# Fitting a helical minibinder to a LytTR family regulator

How do you grip a protein surface made largely of arginine, lysine and polar side chains? Such groups are comfortable in water, so a binder must replace the hydrogen bonds it displaces and find something nonpolar to bury. We meet this problem on a LytTR family transcriptional regulator from Eisenbergiella, possibly just one domain of it.

Here is the target: MRVELKIDPACQEPCAVINAARLTPNLQAAISLLEKEGEKNVFPAQRDGKTYLIEPDAIEIIRTEGRELALYDRQKRRFLLNRPLYELEKQLGKNFVRISKSALVSIRRISHVEASFNGTMELVMKNGVEEVITRSYRQQFKQRLGV

And here is our starting minibinder, 94 residues long: NEEEEEEIEEIEPFIGAMEEAFEDYKKGKLTEDEVMELLREGEDFDNPSIKTKARELKLYLKRFGGNPPSQEELYEVLKALYDAVKEELEKLQQ

This is the structural model for those sequences.
């Protein structure tokens, strides 16, 4: 199969056309990968009775608050999610790190980390939200961030 | 199933943290604060065996009154928690 790639900085959406006599299993797999490339990784979230489509770059912290799962964005606006934390962790991938059973944070949006007098490790996000890194997640957090 | 895998993924870091605390014990550095931190974390599990055991041990540790617990007493609490959590992990990994 002949494949051509054209990179154009003015292109807003990638496009692919496959000319073939029939659909093969290998072509179907390639189409599936290409369909994911055109799909935005967005997270439906509720605030004030409206549904917003949140992009990963806007997310600072996701945490359990009572029986609700809350998302805080760059402006510290609170949204509710209707999905379990483990699914969100899988979908968000390597740019996010688990800091407890109940909290997941964007690595790029961490402001600073401090150790308190009682040995707890505390984290402050750039939007001002504060959390504790629990002992079970402290080692993997240090490894991910080199601290 | 995925729910069991998620529970295993939550328990494994907790076991690792307790193993680090055992290393602190070997060096004579295990503290009441460290053990209490682990007990509070155990109380936060949804697993009822882990939650109940952590609560029982937390209450036991608080009964030392004004005298701080010894390294051996802290170790016994830590080991009791660890053994209960390991038992739950083994059930999930069958």
């Amino acid at each position: 199969m002949r494949v051509e790639l054209k990179i154009d900085p003015a292109c807003q959406e990638p496009c692919a056309v496959i000319n073939a006599a029939r659909l093969t299993p290998n072509l179907q797999a390639a189409i599936s990968l290409l369909e994911k490339e055109g799909e935005k990784n967005v997270f439906p979230a509720q605030r004030d009775g409206k549904t917003y489509l949140i992009e990963p770059d806007a997310i600072e912290i996701i945490r359990t608050e009572g029986r609700e799962l809350a998302l805080y964005d760059r402006q510290k606006r609170r949204f509710l999610l209707n999905r379990p934390l483990y699914e969100l962790e899988k979908q968000l991938g390597k740019n996010f790190v688990r800091i407890s059973k109940s909290a997941l944070v964007s690595i790029r949006r961490i402001s600073h980390v401090e150790a308190s007098f009682n040995g707890t490790m505390e984290l402050v996000m750039k939007n001002g939200v504060e959390e504790v890194i629990t002992r079970s997640y402290r080692q993997q957090f240090k490894q991910r961030l080199g601290v | 199933n995925e729910e069991e895998e998620e529970e295993i993924e939550e328990i494994e870091p907790f076991i690792g943290a307790m193993e680090e605390a055992f290393e602190d014990y070997k060096k004579g550095k295990l503290t009441e604060d460290e053990v209490m931190e682990l007990l509070r974390e155990g109380e936060d599990f949804d697993n009822p065996s882990i939650k109940t055991k952590a609560r029982e041990l937390k209450l036991y540790l608080k009964r030392f009154g004004g005298n701080p617990p010894s390294q051996e007493e802290l170790y016994e609490v830590l080991k009791a928690l660890y053994d209960a959590v390991k038992e739950e992990l083994e059930k999930l990994q069958q």

Every structure and binding outcome here is computed, and none is measured. At each step, a script mutates the best binder so far, which we call the incumbent.

## Step 1: p.Glu9Lys + p.Asp33Ser + p.Leu57Ala

The binder's Asp33, on helix 2, grazes target Asn118, while Glu9 and Leu57 have no lasting contact. The predicted consequence for complex formation is a gain, and this variant becomes the incumbent.

Ser33 hydrogen-bonds to the backbone of Asn118, and binder Glu2 picks up a salt bridge with target Lys90. Lys9 and Ala57 stay off the interface. A small hydroxyl plausibly suits this loop, but the three mutations share the credit.

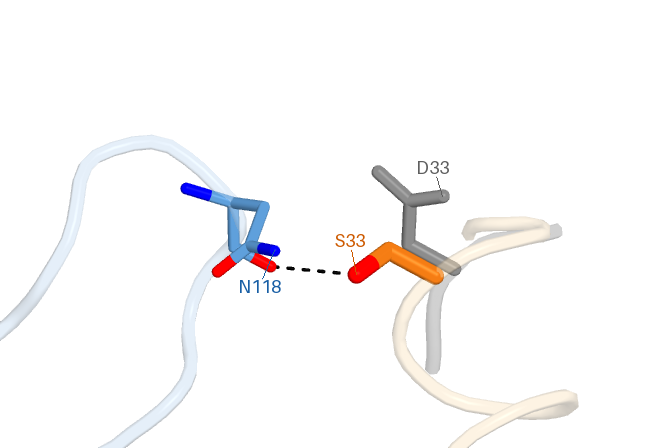
Here is p.Asp33Ser beside target Asn118, with the old side chain gray, the new one orange and target residues blue. Each close-up shows one of several predicted models, with close polar atoms joined by dashes; the discussion ignores those that don't recur across predictions.

## Step 2: p.Glu34Trp + p.Glu37Asn

Both glutamates, on helix 2, lie against target Arg135, and Glu37 forms salt bridges with it and with Arg138. With these mutations, predicted affinity falls sharply, so the incumbent stays.

No reliable complex emerges. Removing two negative charges beside arginines could explain that, as could the bulk of tryptophan.

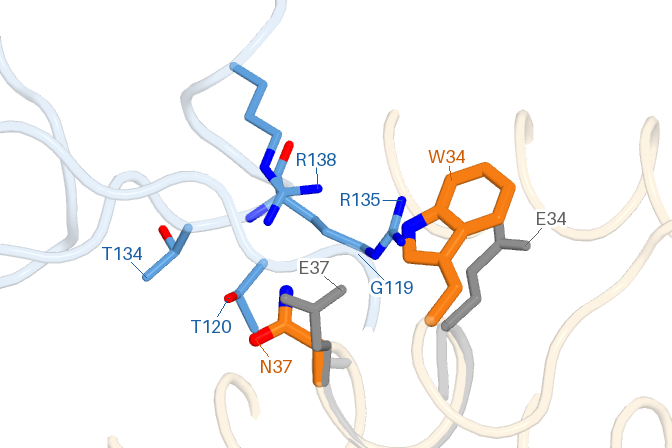
We see p.Glu34Trp + p.Glu37Asn laid onto the earlier pose, near target Thr134, Arg135 and Arg138.

## Step 3: p.Ala17Gln

Ala17, on helix 1, rests against target Arg135. The variant is classed as strongly affinity-lowering in the prediction, and we drop it.

Its placement on the target is now uncertain. Alanine offers only a methyl group, so the helix probably sits too close here to admit a long polar side chain.

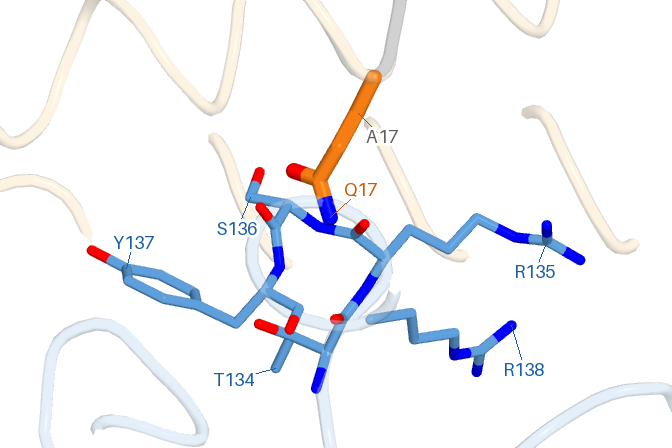
This overlay on the earlier pose shows p.Ala17Gln by target Arg135 and Ser136.

## Step 4: p.Glu41Gln

Glu41, on helix 2, touches target Thr134 and hydrogen-bonds to Ser136 and to the backbone of Arg135 and Ser136. Checked in silico, this looks like a major downgrade, and we keep the glutamate.

There is no convincing pose, although the side chain hardly changes shape. Backbone NH groups at the start of a helix welcome a carboxylate, and that is probably Glu41's role. An amide loses the charge and turns one acceptor into a donor.

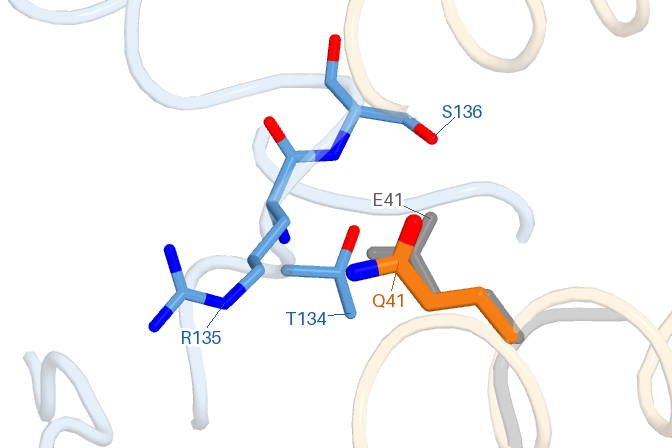
Here p.Glu41Gln is placed on the earlier pose, facing target Thr134, Arg135 and Ser136.

## Step 5: p.Glu6Arg + p.Glu10Ala

On helix 1, Glu6 leans on target Tyr86, and Glu10 pairs with target Arg98 and Lys101. For complex formation, the computed result is a heavy loss. The incumbent holds.

The variant finds no dependable position. It removes Glu10's salt bridges and brings a positive charge toward a basic patch, and either could be responsible.

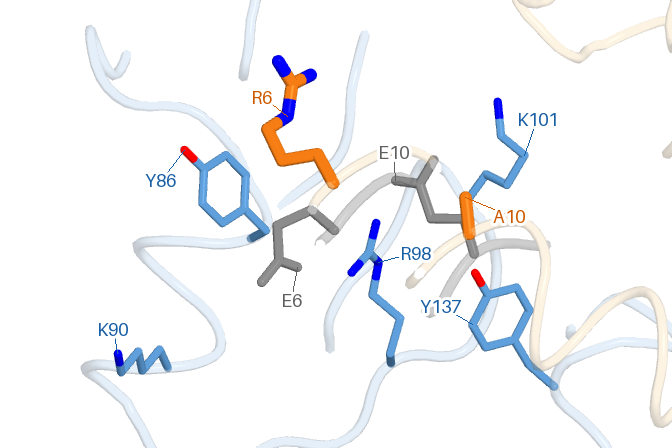
This close-up shows p.Glu6Arg + p.Glu10Ala with target Tyr86, Arg98 and Lys101.

## Step 6: p.Glu2Lys + p.Glu41Arg

Glu2 touches target Tyr86 and pairs with Lys90, while Glu41 makes the hydrogen bonds we just met. With both charges reversed, affinity is expected to drop steeply, and we move on without them.

We get no trustworthy complex. Arginine cannot accept Glu41's hydrogen bonds, which fits step 4, though the lysine may contribute too.

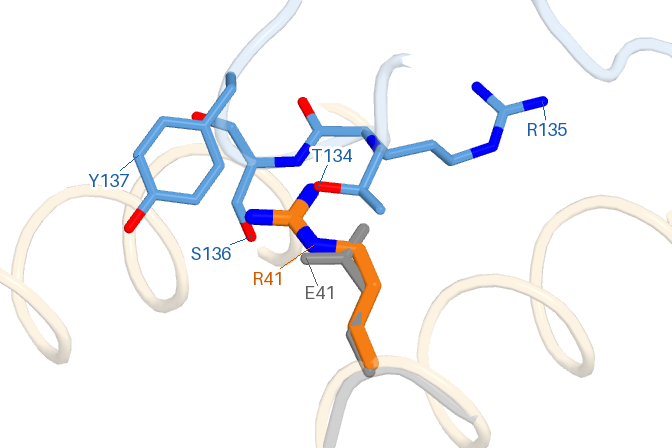
We see p.Glu41Arg superimposed on the earlier pose, beside target Thr134, Arg135 and Ser136.

## Step 7: p.Glu6Gly + p.Pro13Ile

Glu6 lies on target Tyr86, and Pro13, within helix 1, meets target Ser136. The prediction marks this variant as affinity-lowering, so it is set aside.

Ile13 reaches Tyr137 as well as Ser136, but Gly6 only brushes Tyr86. Binder Glu20 gains a salt bridge to target Arg135, while Ala17 and Glu34 stop packing against it. Glycine may cost both packing and helix stability, masking any benefit from isoleucine.

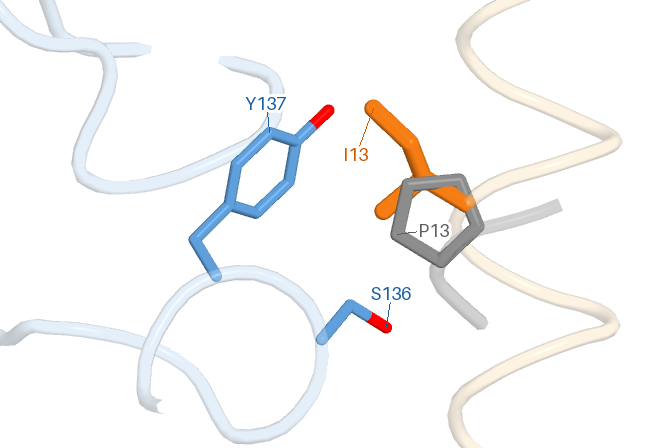
Here is p.Pro13Ile next to target Ser136 and Tyr137.

## Step 8: p.Glu2Trp

We return to Glu2, with its contacts to target Tyr86 and Lys90. In silico, the mutation looks like a wash, and the incumbent remains.

Trp2 settles on target Pro84 instead. Binder Glu10 loses both salt bridges, while Glu20 gains one with target Arg135 and Asp44 makes a backbone hydrogen bond with target Lys101. These trades may cancel, and Glu2's salt bridge appears dispensable.

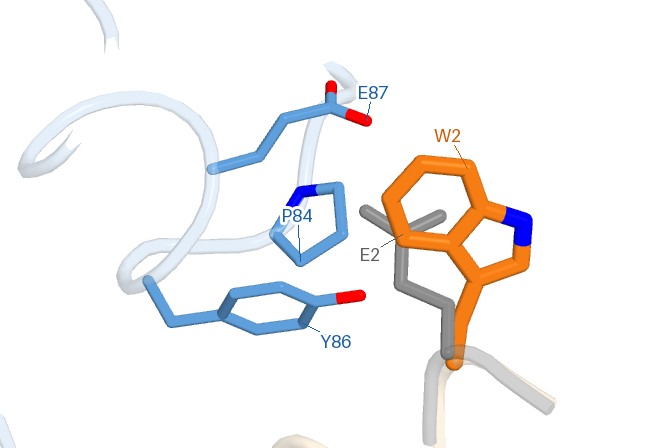
With the old binder laid onto the new pose, p.Glu2Trp appears near target Pro84, Tyr86 and Glu87.

## Step 9: p.Glu10Gln + p.Glu20His

Glu10 bridges target Arg98 and Lys101, whereas Glu20, further along helix 1, only skims target Gln139. The modelled effect on complex formation is a large loss, and neither mutation is kept.

The binding geometry is left unresolved. Neutralizing Glu10 is a natural suspect, but step 8 tolerates losing its salt bridges, so His20 or the reduced negative charge overall may matter.

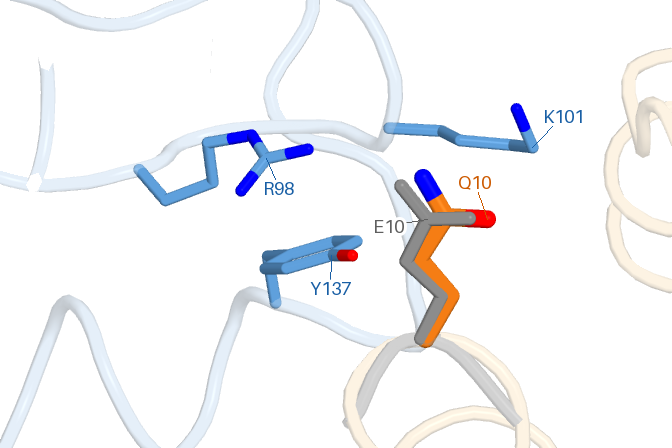
This view lays p.Glu10Gln onto the earlier pose, with target Arg98, Lys101 and Tyr137.

## Step 10: p.Pro13Leu

Pro13 contacts only Ser136 on the target. With leucine there, affinity is predicted to rise substantially, and we have a new incumbent.

Leu13 covers Ser136 and Tyr137. Binder Ala17 also reaches Ser136, and Glu6 pairs with target Arg98, though it nears the like-charged Glu89. Leucine probably supplies nonpolar packing and restores the helical backbone NH that proline lacks. Isoleucine touches the same two residues in step 7, so that loss may reflect the accompanying glycine or isoleucine's poorer fit in a helix.

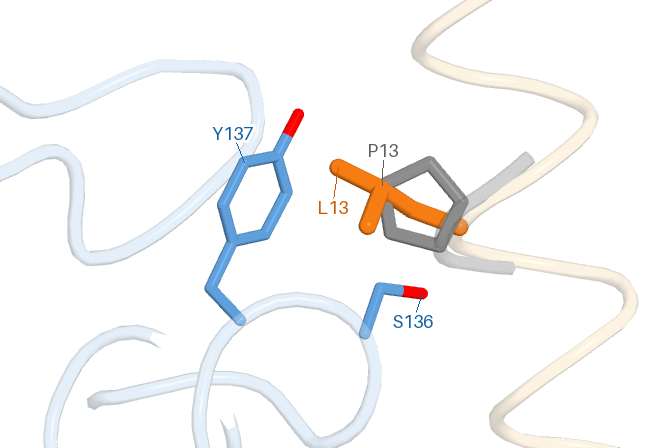
We see p.Pro13Leu against target Ser136 and Tyr137.

## Step 11: p.Glu3Val + p.Glu6Trp

Glu3 has only a glancing contact with target Tyr86. Glu6 sits on that ring, between attraction to Arg98 and repulsion from Glu89. This variant is computed to lower affinity, and we discard it.

Both new residues contact Tyr86, and Trp6 also lies against Arg98. The repulsion goes, but so does the salt bridge, and the added packing apparently fails to compensate.

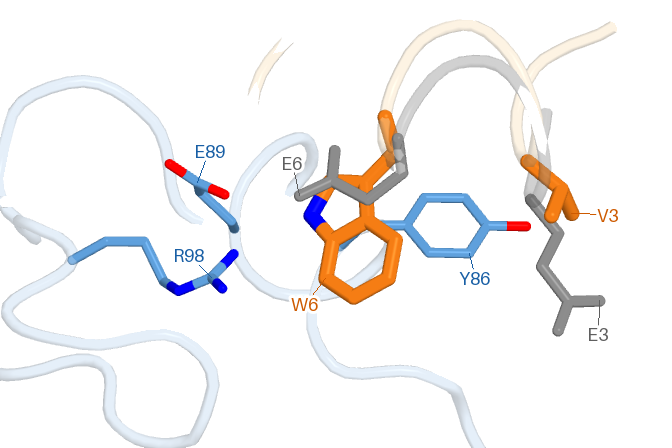
This close-up shows p.Glu3Val + p.Glu6Trp around target Tyr86, Glu89 and Arg98.

## Step 12: p.Glu6Asp + p.Glu34Lys + p.Asp46Gln

Glu6 pairs with target Arg98, Glu34 now pairs with target Arg135, and Asp46, in a loop, just reaches target Lys101. The computational check points to a severe downgrade, leaving the incumbent in place.

No pose is credible. Lys34 would face a like charge, Asp6 has a shorter reach, and Gln46 gives up an acid near a lysine. We cannot separate these effects.

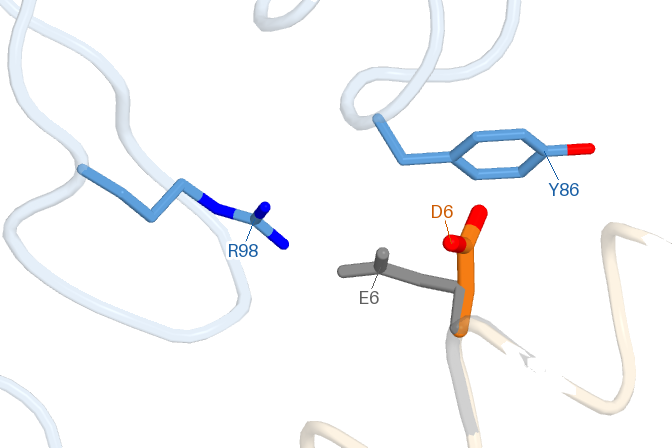
Here p.Glu6Asp is overlaid on the earlier pose, by target Tyr86 and Arg98.

## Step 13: p.Ala17Glu + p.Glu20Ser + p.Glu34Trp

Ala17 nestles against target Arg135 and Ser136, Glu20 grazes Gln139, and Glu34 engages Arg135. Complex formation is predicted to suffer badly, so nothing carries forward.

The complex cannot be placed with confidence. An acid near arginine sounds attractive, but step 3 suggests that position 17 lacks room. Trp34 and Ser20 may add to the cost.

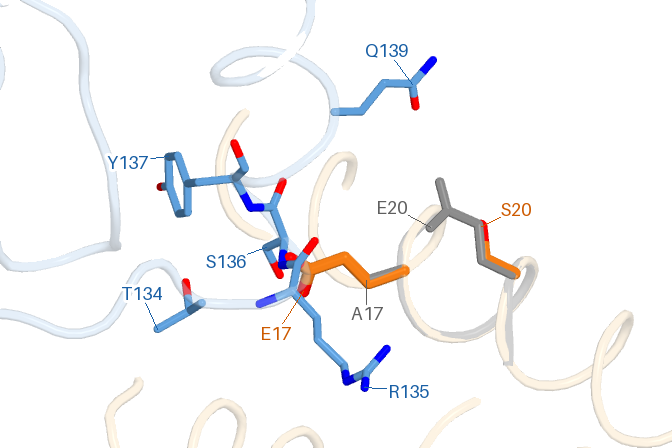
On the earlier pose, p.Ala17Glu + p.Glu20Ser appear near target Arg135, Ser136 and Gln139.

## Step 14: p.Ala21Leu + p.Glu34Leu

Ala21, on helix 1, makes no persistent contact, while Glu34 packs and pairs with target Arg135. With the two leucines, affinity is expected to increase, and this variant takes over as incumbent.

Leu21 now lies against Arg135, and Leu34 against target Asn118. Binder Glu20 forms salt bridges with Arg135 and Arg138. Ser33 loses its hydrogen bond but meets target Phe117, and Glu10 lets go of target Arg98. Arginine has a nonpolar stem and a charged tip, and this arrangement plausibly serves both, although neither leucine is tested alone.

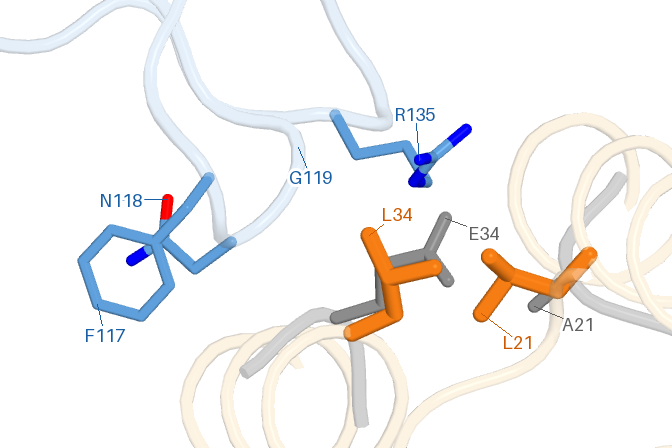
We see p.Ala21Leu + p.Glu34Leu among target Phe117, Asn118 and Arg135.

## Step 15: p.Glu10Val + p.Asp44Tyr

Glu10 packs against target Lys101 and forms a salt bridge with it, and Asp44, on helix 2, barely reaches the same lysine. The prediction labels this variant affinity-lowering, and the incumbent stands.

Val10 keeps the packing without the salt bridge, and Tyr44 remains marginal. Removing two acids near a lysine is the likely cost.

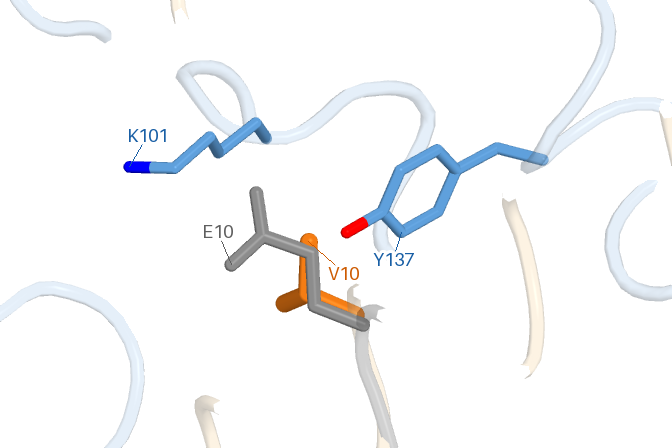
Here is p.Glu10Val beside target Lys101 and Tyr137.

## What this target wants

The best design comes from step 14 and carries p.Glu9Lys + p.Pro13Leu + p.Ala21Leu + p.Asp33Ser + p.Glu34Leu + p.Leu57Ala. Its interface is confidently modelled, and its predicted binding is far better than the starting design's.

Its sequence is: NEEEEEEIKEIELFIGAMEELFEDYKKGKLTESLVMELLREGEDFDNPSIKTKAREAKLYLKRFGGNPPSQEELYEVLKALYDAVKEELEKLQQ

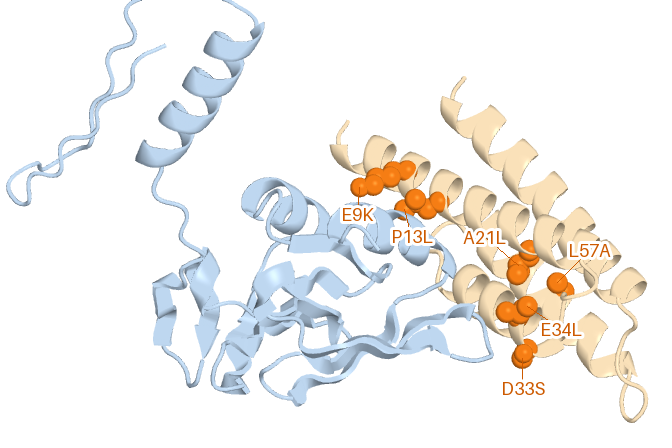
The whole final complex shows the target in pale blue, the binder in pale orange and the side chains that differ from the start as orange spheres.

The predictions favor a binder that grips the target's Thr134 to Arg138 segment. Single mutations give the clearest evidence: a carboxylate at binder position 41 for hydrogen bonding, a small alanine at 17, and leucine at 13 against target Ser136 and Tyr137. Leucines at 21 and 34 are favored as a pair, with Ser33 and Glu37 packing on the target's Asn118 loop.

Around that center, the predictions favor acids facing the target's basic residues: Glu6 at Arg98, Glu10 and Asp46 at Lys101, and Glu20 at Arg135 and Arg138. That evidence comes from combined mutations and is less certain, while position 2 tolerates tryptophan. The things to avoid are long side chains at 17, loss of the charge at 41, and probably positive charges or bulky aromatics in place of the acids at 6 and 34.